The target was ribosomal RNA large subunit methyltransferase H from Alphaproteobacteria.

Target sequence: MKIIIFAFGSFNNSPYKIIFEEFIKRITFKIELRELKLKNANNLNSDLLKQKECEIILNNIKKDDVIIALDEKGKQLDSVEFSKIINNYRINCSRDIIFILGGADGLDQMIIKRANLVMSLSKMTLPHLMARIVLIEQIYRAQTIINNHPYHRV

Starting nanobody, numbered sequentially rather than by an antibody scheme: QVQLQESGGGLVQAGGSLKLSCTASGLTFSLQAMGWFRQIARKKREFVASIEIILGKKNYLDSVKGRFIISRDDAKNTLYLQMNSLKPEDTAVYYCAAQKTLRYSLSEDWFDYWGQGTQVTVSS

The two are predicted to dock like this:
Amino acid sequence: MKIIIFAFGSFNNSPYKIIFEEFIKRITFKIELRELKLKNANNLNSDLLKQKECEIILNNIKKDDVIIALDEKGKQLDSVEFSKIINNYRINCSRDIIFILGGADGLDQMIIKRANLVMSLSKMTLPHLMARIVLIEQIYRAQTIINNHPYHRV
Amino acid sequence: QVQLQESGGGLVQAGGSLKLSCTASGLTFSLQAMGWFRQIARKKREFVASIEIILGKKNYLDSVKGRFIISRDDAKNTLYLQMNSLKPEDTAVYYCAAQKTLRYSLSEDWFDYWGQGTQVTVSS
């Protein structure tokens, strides 16, 4: 089982890259970030951008992959609940777990319907790179809850 | 791919109790939630209750909260609805439903599998 994060755009030289990589080092699950590219994104309207992003995502997933879509109107979970869901997928499925961070305009409904879970990181709007940091920190936290590491305090 | 079969409907007097059952078969490992809807006459289906498969979180329609209890037997893949303190306005066809995608919305549009329905009639 591998955890894969799909996100559009690159960290480039952002300080967020360093923070993200520090959490990656602490995660013992097989995990990777896939920075997906969409050509000419600045010239596309909201609906067309979401369609193009959807096409790229669908071309990069397998039929049996577990899909967790991140959407601001998604289900709110606390860290213990999130860890239970991740552990259930880890124990009961031999598939990859794919987190999908949508672009600025959110996710196409085809991705939402394909997902096994549609969740929200916050009711507040998060900048895209910050959303990556919140996600990787919560994945690490889920690991620590599963392993009874003292990082998470109840 | 998933088949849902309800049982336990019938006629009951106001104030009485009834327990509905729904057995799921087929590719049930993909299910994320199960629930009950009801349909009164020719109105659209109304959400009654749901339970999440992994987390066990329960949701209820406000008008049945405290009277209806949803539960699930994981070993039997069976969903239950214990209906207590029944009122004539609870008279409906009750449908078992299941979701492949766990999400905030409990609209009927987000339930992928449906049973045939079972009639519950509450007489006064």

All structures and outcomes here were predicted by a model, and none was measured experimentally.

The first round made the substitutions F29->L/K58->T/D109->E, and the binder's predicted hold on the target became tighter. These positions, in CDR1, CDR2 and CDR3 respectively, made no lasting contact with the target before or after. The contacts therefore did not explain the gain, and no single substitution could be credited. All three entered the template, the best design so far, on which each following round was built.

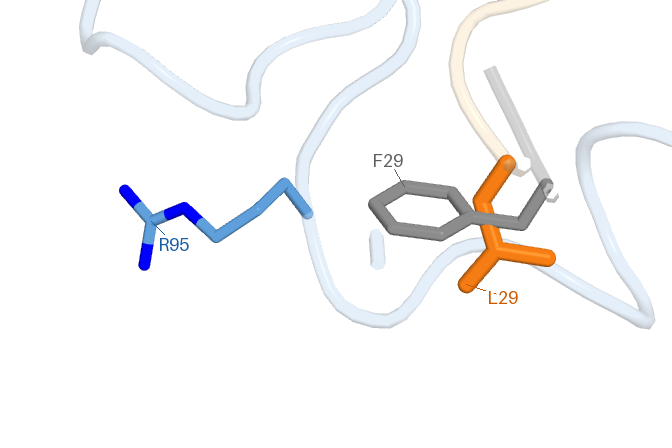
The binder's F29->L is shown near target R95, with the old side chain gray, the new one orange and the target blue. Throughout, dashed lines are the polar contacts of just the one model drawn; the description keeps to bonds found in a majority of the models.

The effect of L102->Y, in CDR3, on predicted binding was strongly negative. The binder's L102 had rested against target K75 and L117, while its backbone hydrogen-bonded to the backbones of target N116 and V118. With tyrosine, the complex could not be modelled reliably. The larger ring probably did not fit where the backbone was held so close to the target. Leucine stayed.

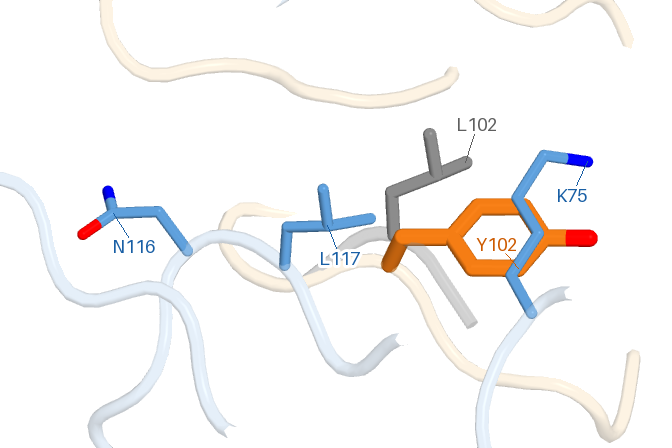
Binder L102->Y is shown with target K75, N116 and L117.

For I54->F, in CDR2, the computed verdict was highly unfavorable. The binder's I54 had nestled against I85, N88 and Y89 on a target helix, and the variant yielded no dependable placement. Phenylalanine is also hydrophobic, so the likely trouble was the size and shape of its rigid ring. The template kept isoleucine.

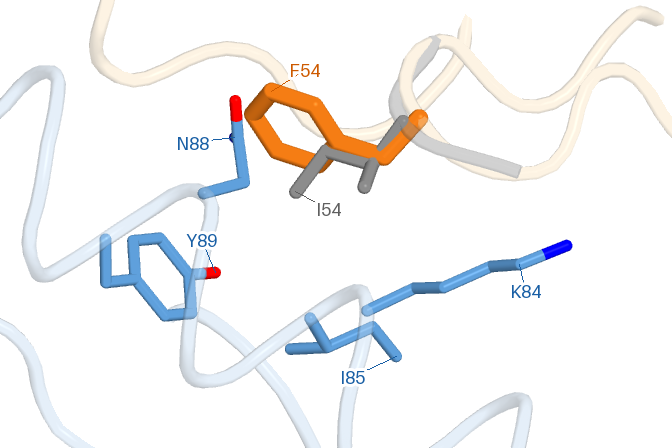
Binder I54->F is shown with target K84, I85, N88 and Y89.

Compared with the template, the binder carrying Y104->S showed a large gain in predicted affinity. This CDR3 tyrosine had only grazed the target loop of K73, G74 and K75, whereas serine hydrogen-bonded to the backbone of K73. A short side chain plausibly brought its hydroxyl to the right distance while removing bulk that had contributed little. S104 joined the template.

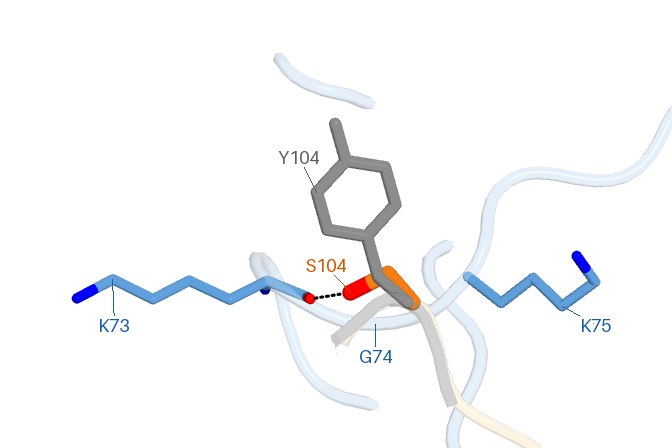
Binder Y104->S is shown with target K73, G74 and K75.

With K100->H, in CDR3, the binder was predicted to be about on par with the template. Lysine had brushed target A115 and N116, and histidine formed a hydrogen bond to the backbone of target K113. A new hydrogen bond can add little overall, since its partners must give up bonds to water, and that may have applied here. K100 was retained.

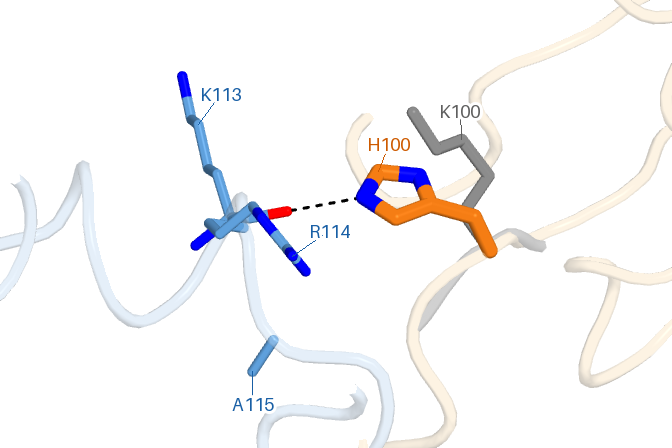
Binder K100->H is shown with target K113, R114 and A115.

For the T101->I variant, modelled affinity declined steeply. This CDR3 threonine had hydrogen-bonded to the backbone of target K113 and A115 and lain against A115. Isoleucine, which keeps threonine's branching but is larger and has no hydroxyl, gave no trustworthy model of the complex. The site appeared to need a small polar side chain, and the template kept T101.

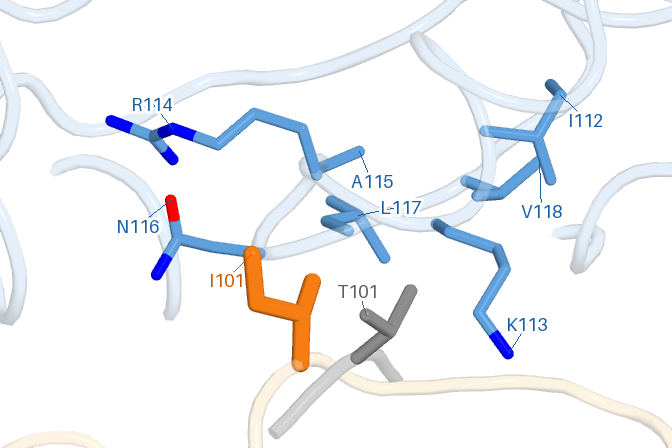
Binder T101->I, laid onto the earlier design's pose, is shown with target residues I112 through V118.

The next substitution was L102->P, and the predicted hold on the target was much looser. No reliable binding arrangement emerged. Proline lacks an amide hydrogen and restricts the backbone, so it probably disrupted the binder's pairing with target N116 and V118. It also lacks leucine's reach toward target K75 and L117. It was not adopted.

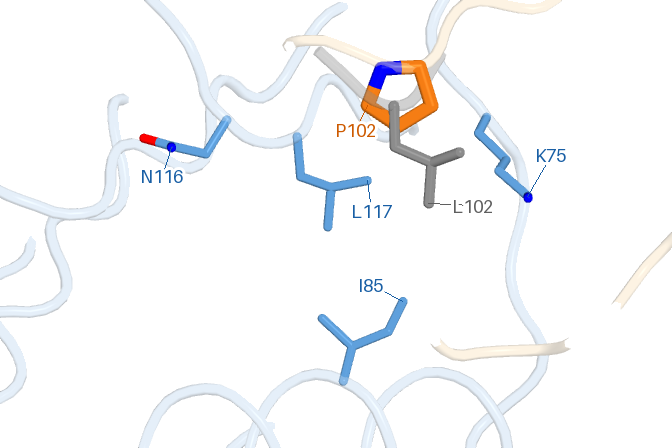
Binder L102->P is shown with target K75, I85, N116 and L117.

The computed effect of L102->V on binding was sharply negative. Valine still touched target K75 and L117 and kept the backbone hydrogen bonds to N116 and V118, and the binder's T101 even gained contact with target N116. The contacts alone thus did not account for the loss, though the shorter side chain may have filled the space less well. Together with tyrosine and proline, valine suggested that the site suited leucine's particular length and shape, and L102 remained.

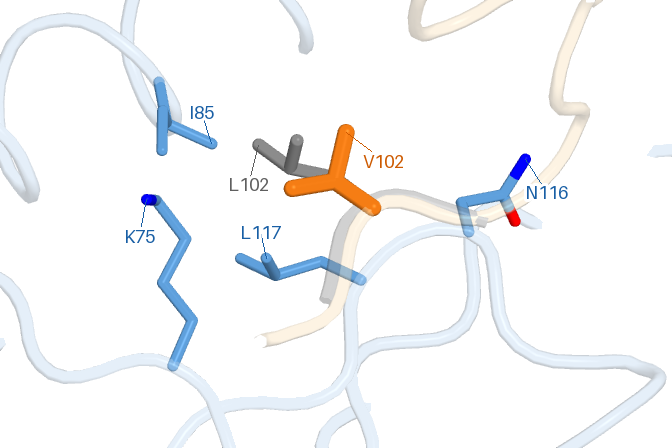
Binder L102->V is shown with target K75, I85, N116 and L117.

Turning to T101->M, the predicted verdict was very unfavorable. The complex could not be modelled with confidence. Methionine is flexible, but like isoleucine it is larger than threonine and cannot replace its hydroxyl. This strengthened the inference that a compact hydrogen bond donor belonged against the target backbone at K113 and A115. Threonine stayed.

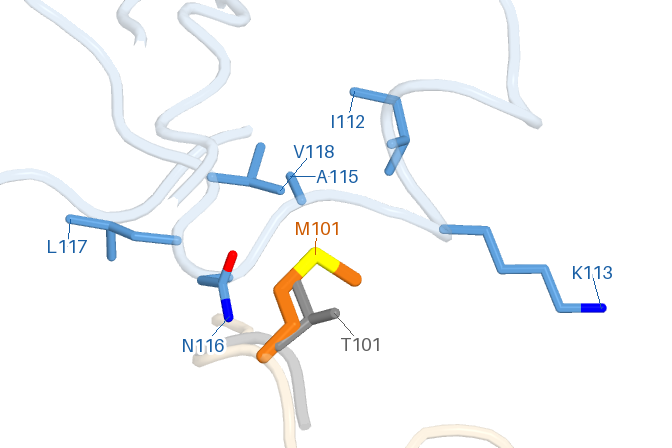
Binder T101->M is shown with target I112, K113, A115, N116, L117 and V118.

Relative to the template, R103->Y in CDR3 brought a gain in expected affinity. Arginine had made only glancing contact with target K75, I112 and V118. Tyrosine settled against target K73, G74 and V118, and the binder's E109 gained a backbone hydrogen bond to target K113. The flat ring probably covered this surface better, and removing a positive charge near the target's lysines may also have helped. Y103 was carried forward.

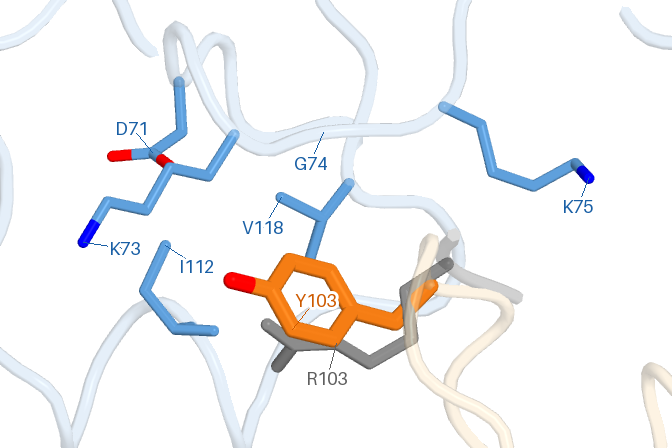
Binder R103->Y is shown with target D71, K73, G74, K75, I112 and V118.

The combination T28->V/L29->S/G56->K left predicted binding roughly level with the template's. The binder's positions 28 and 29, in CDR1, and 56, in CDR2, formed no persistent contact with the target in either design. That was consistent with tolerant positions, although opposing effects could have cancelled. None of these substitutions was kept.

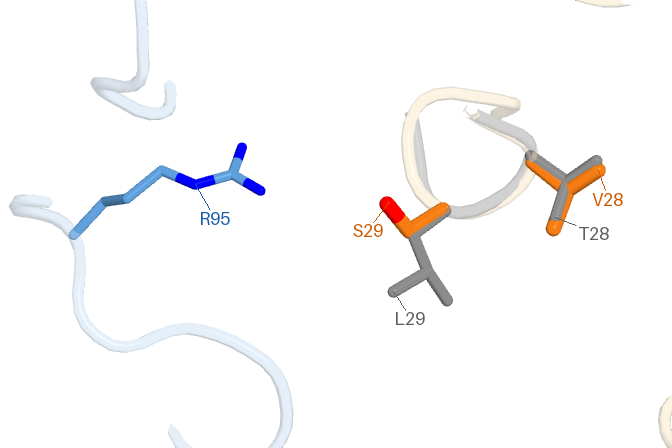
Binder L29->S and T28->V are shown with target R95.

With Y103->D, computed affinity fell markedly. Aspartate still met target V118 but lost tyrosine's contacts with target K73 and G74. It offers much less surface, and its negative charge may have been unwelcome near target D71. Since arginine had also fared worse than tyrosine, a broad, uncharged side chain seemed more useful than either charge. The template kept Y103.

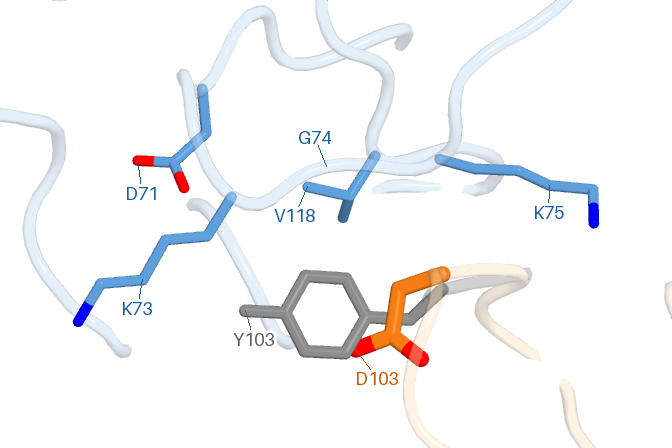
Binder Y103->D is shown with target D71, K73, G74, K75 and V118.

After W110->E, in CDR3, the modelled grip on the target was far looser. Tryptophan had lain against I112 and K113 on a target helix, while glutamate found no stable contact. A salt bridge with K113 was conceivable but did not appear. The large ring had probably been valuable for covering the isoleucine and the nonpolar stem of the lysine, and it was retained.

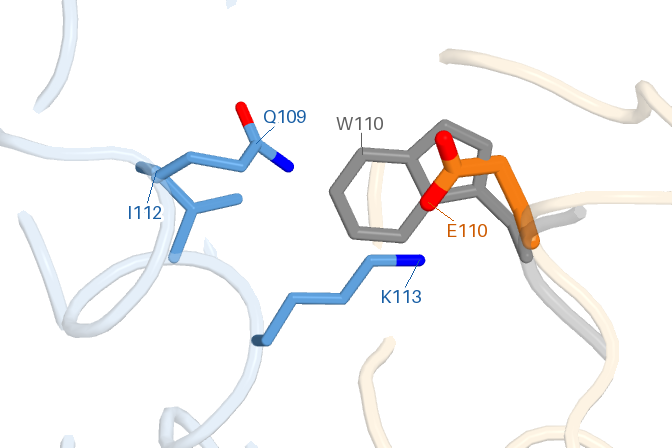
Binder W110->E is shown with target Q109, I112 and K113.

The predicted effect of L55->A, in CDR2, on binding was negative. Leucine had spanned E81, K84 and I85 on the same target helix that the binder's I54 touched, but alanine scarcely reached K84. Lost nonpolar contact was the likely cause, though the penalty was milder than for the substitutions at binder positions 54, 101, 102 and 110. L55 stayed.

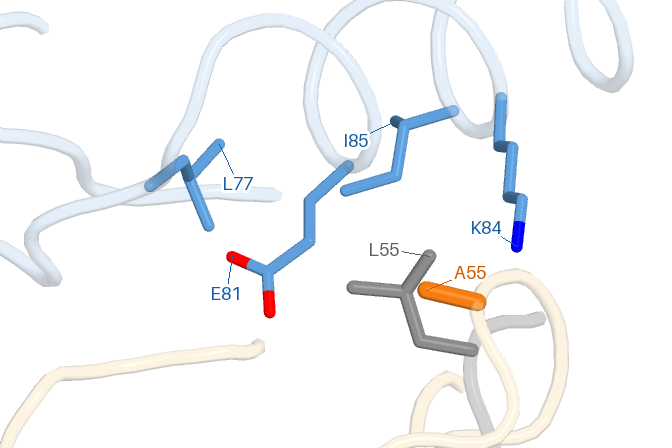
Binder L55->A is shown with target L77, E81, K84 and I85.

For T28->V alone, predicted affinity held about steady. Neither side chain engaged the target consistently, so trading a hydroxyl for a methyl group in this part of CDR1 apparently mattered little. The template was unchanged.

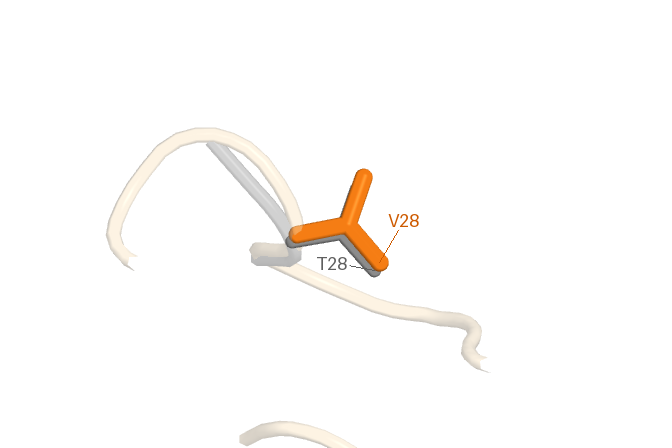
Binder T28->V is shown, with no target residue close enough to draw.

The best design overall carried F29->L/K58->T/R103->Y/Y104->S/D109->E. It had a confidently modelled interface and was predicted to bind far better than the starting nanobody.

Final sequence: QVQLQESGGGLVQAGGSLKLSCTASGLTLSLQAMGWFRQIARKKREFVASIEIILGKTNYLDSVKGRFIISRDDAKNTLYLQMNSLKPEDTAVYYCAAQKTLYSSLSEEWFDYWGQGTQVTVSS

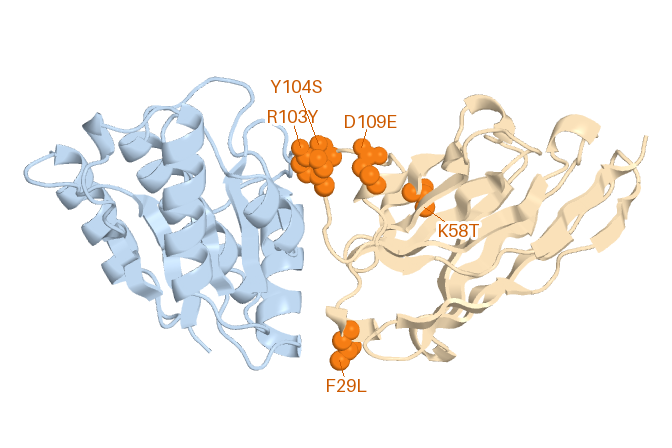
The whole final complex is shown with the target pale blue, the binder pale orange and the side chains that differ from the start as orange spheres.

The predictions favored a binder whose CDR3 paired with the target backbone at N116 and V118. They called for a small hydroxyl-bearing T101 against the target backbone at K113 and A115, and leucine at 102 against target K75 and L117. Beside these, an aromatic Y103 and a small polar S104 suited the target's K73 to K75 loop, while the broad ring of W110 covered target I112 and K113. In CDR2, aliphatic I54 and L55 suited the target helix from E81 to Y89. The binder's E52 and K57 formed salt bridges with target K75 and E81 respectively, and its Q32 hydrogen-bonded to target Y89, but these were never varied.

The predictions argued against aromatic bulk at binder positions 54, 102 and 104, larger nonpolar residues at 101, proline or valine at 102, trimming 55 to alanine, and acidic residues at 103 or 110. Overall, they favored side chains sized closely to each site, with short polar groups placed where the target exposed its backbone.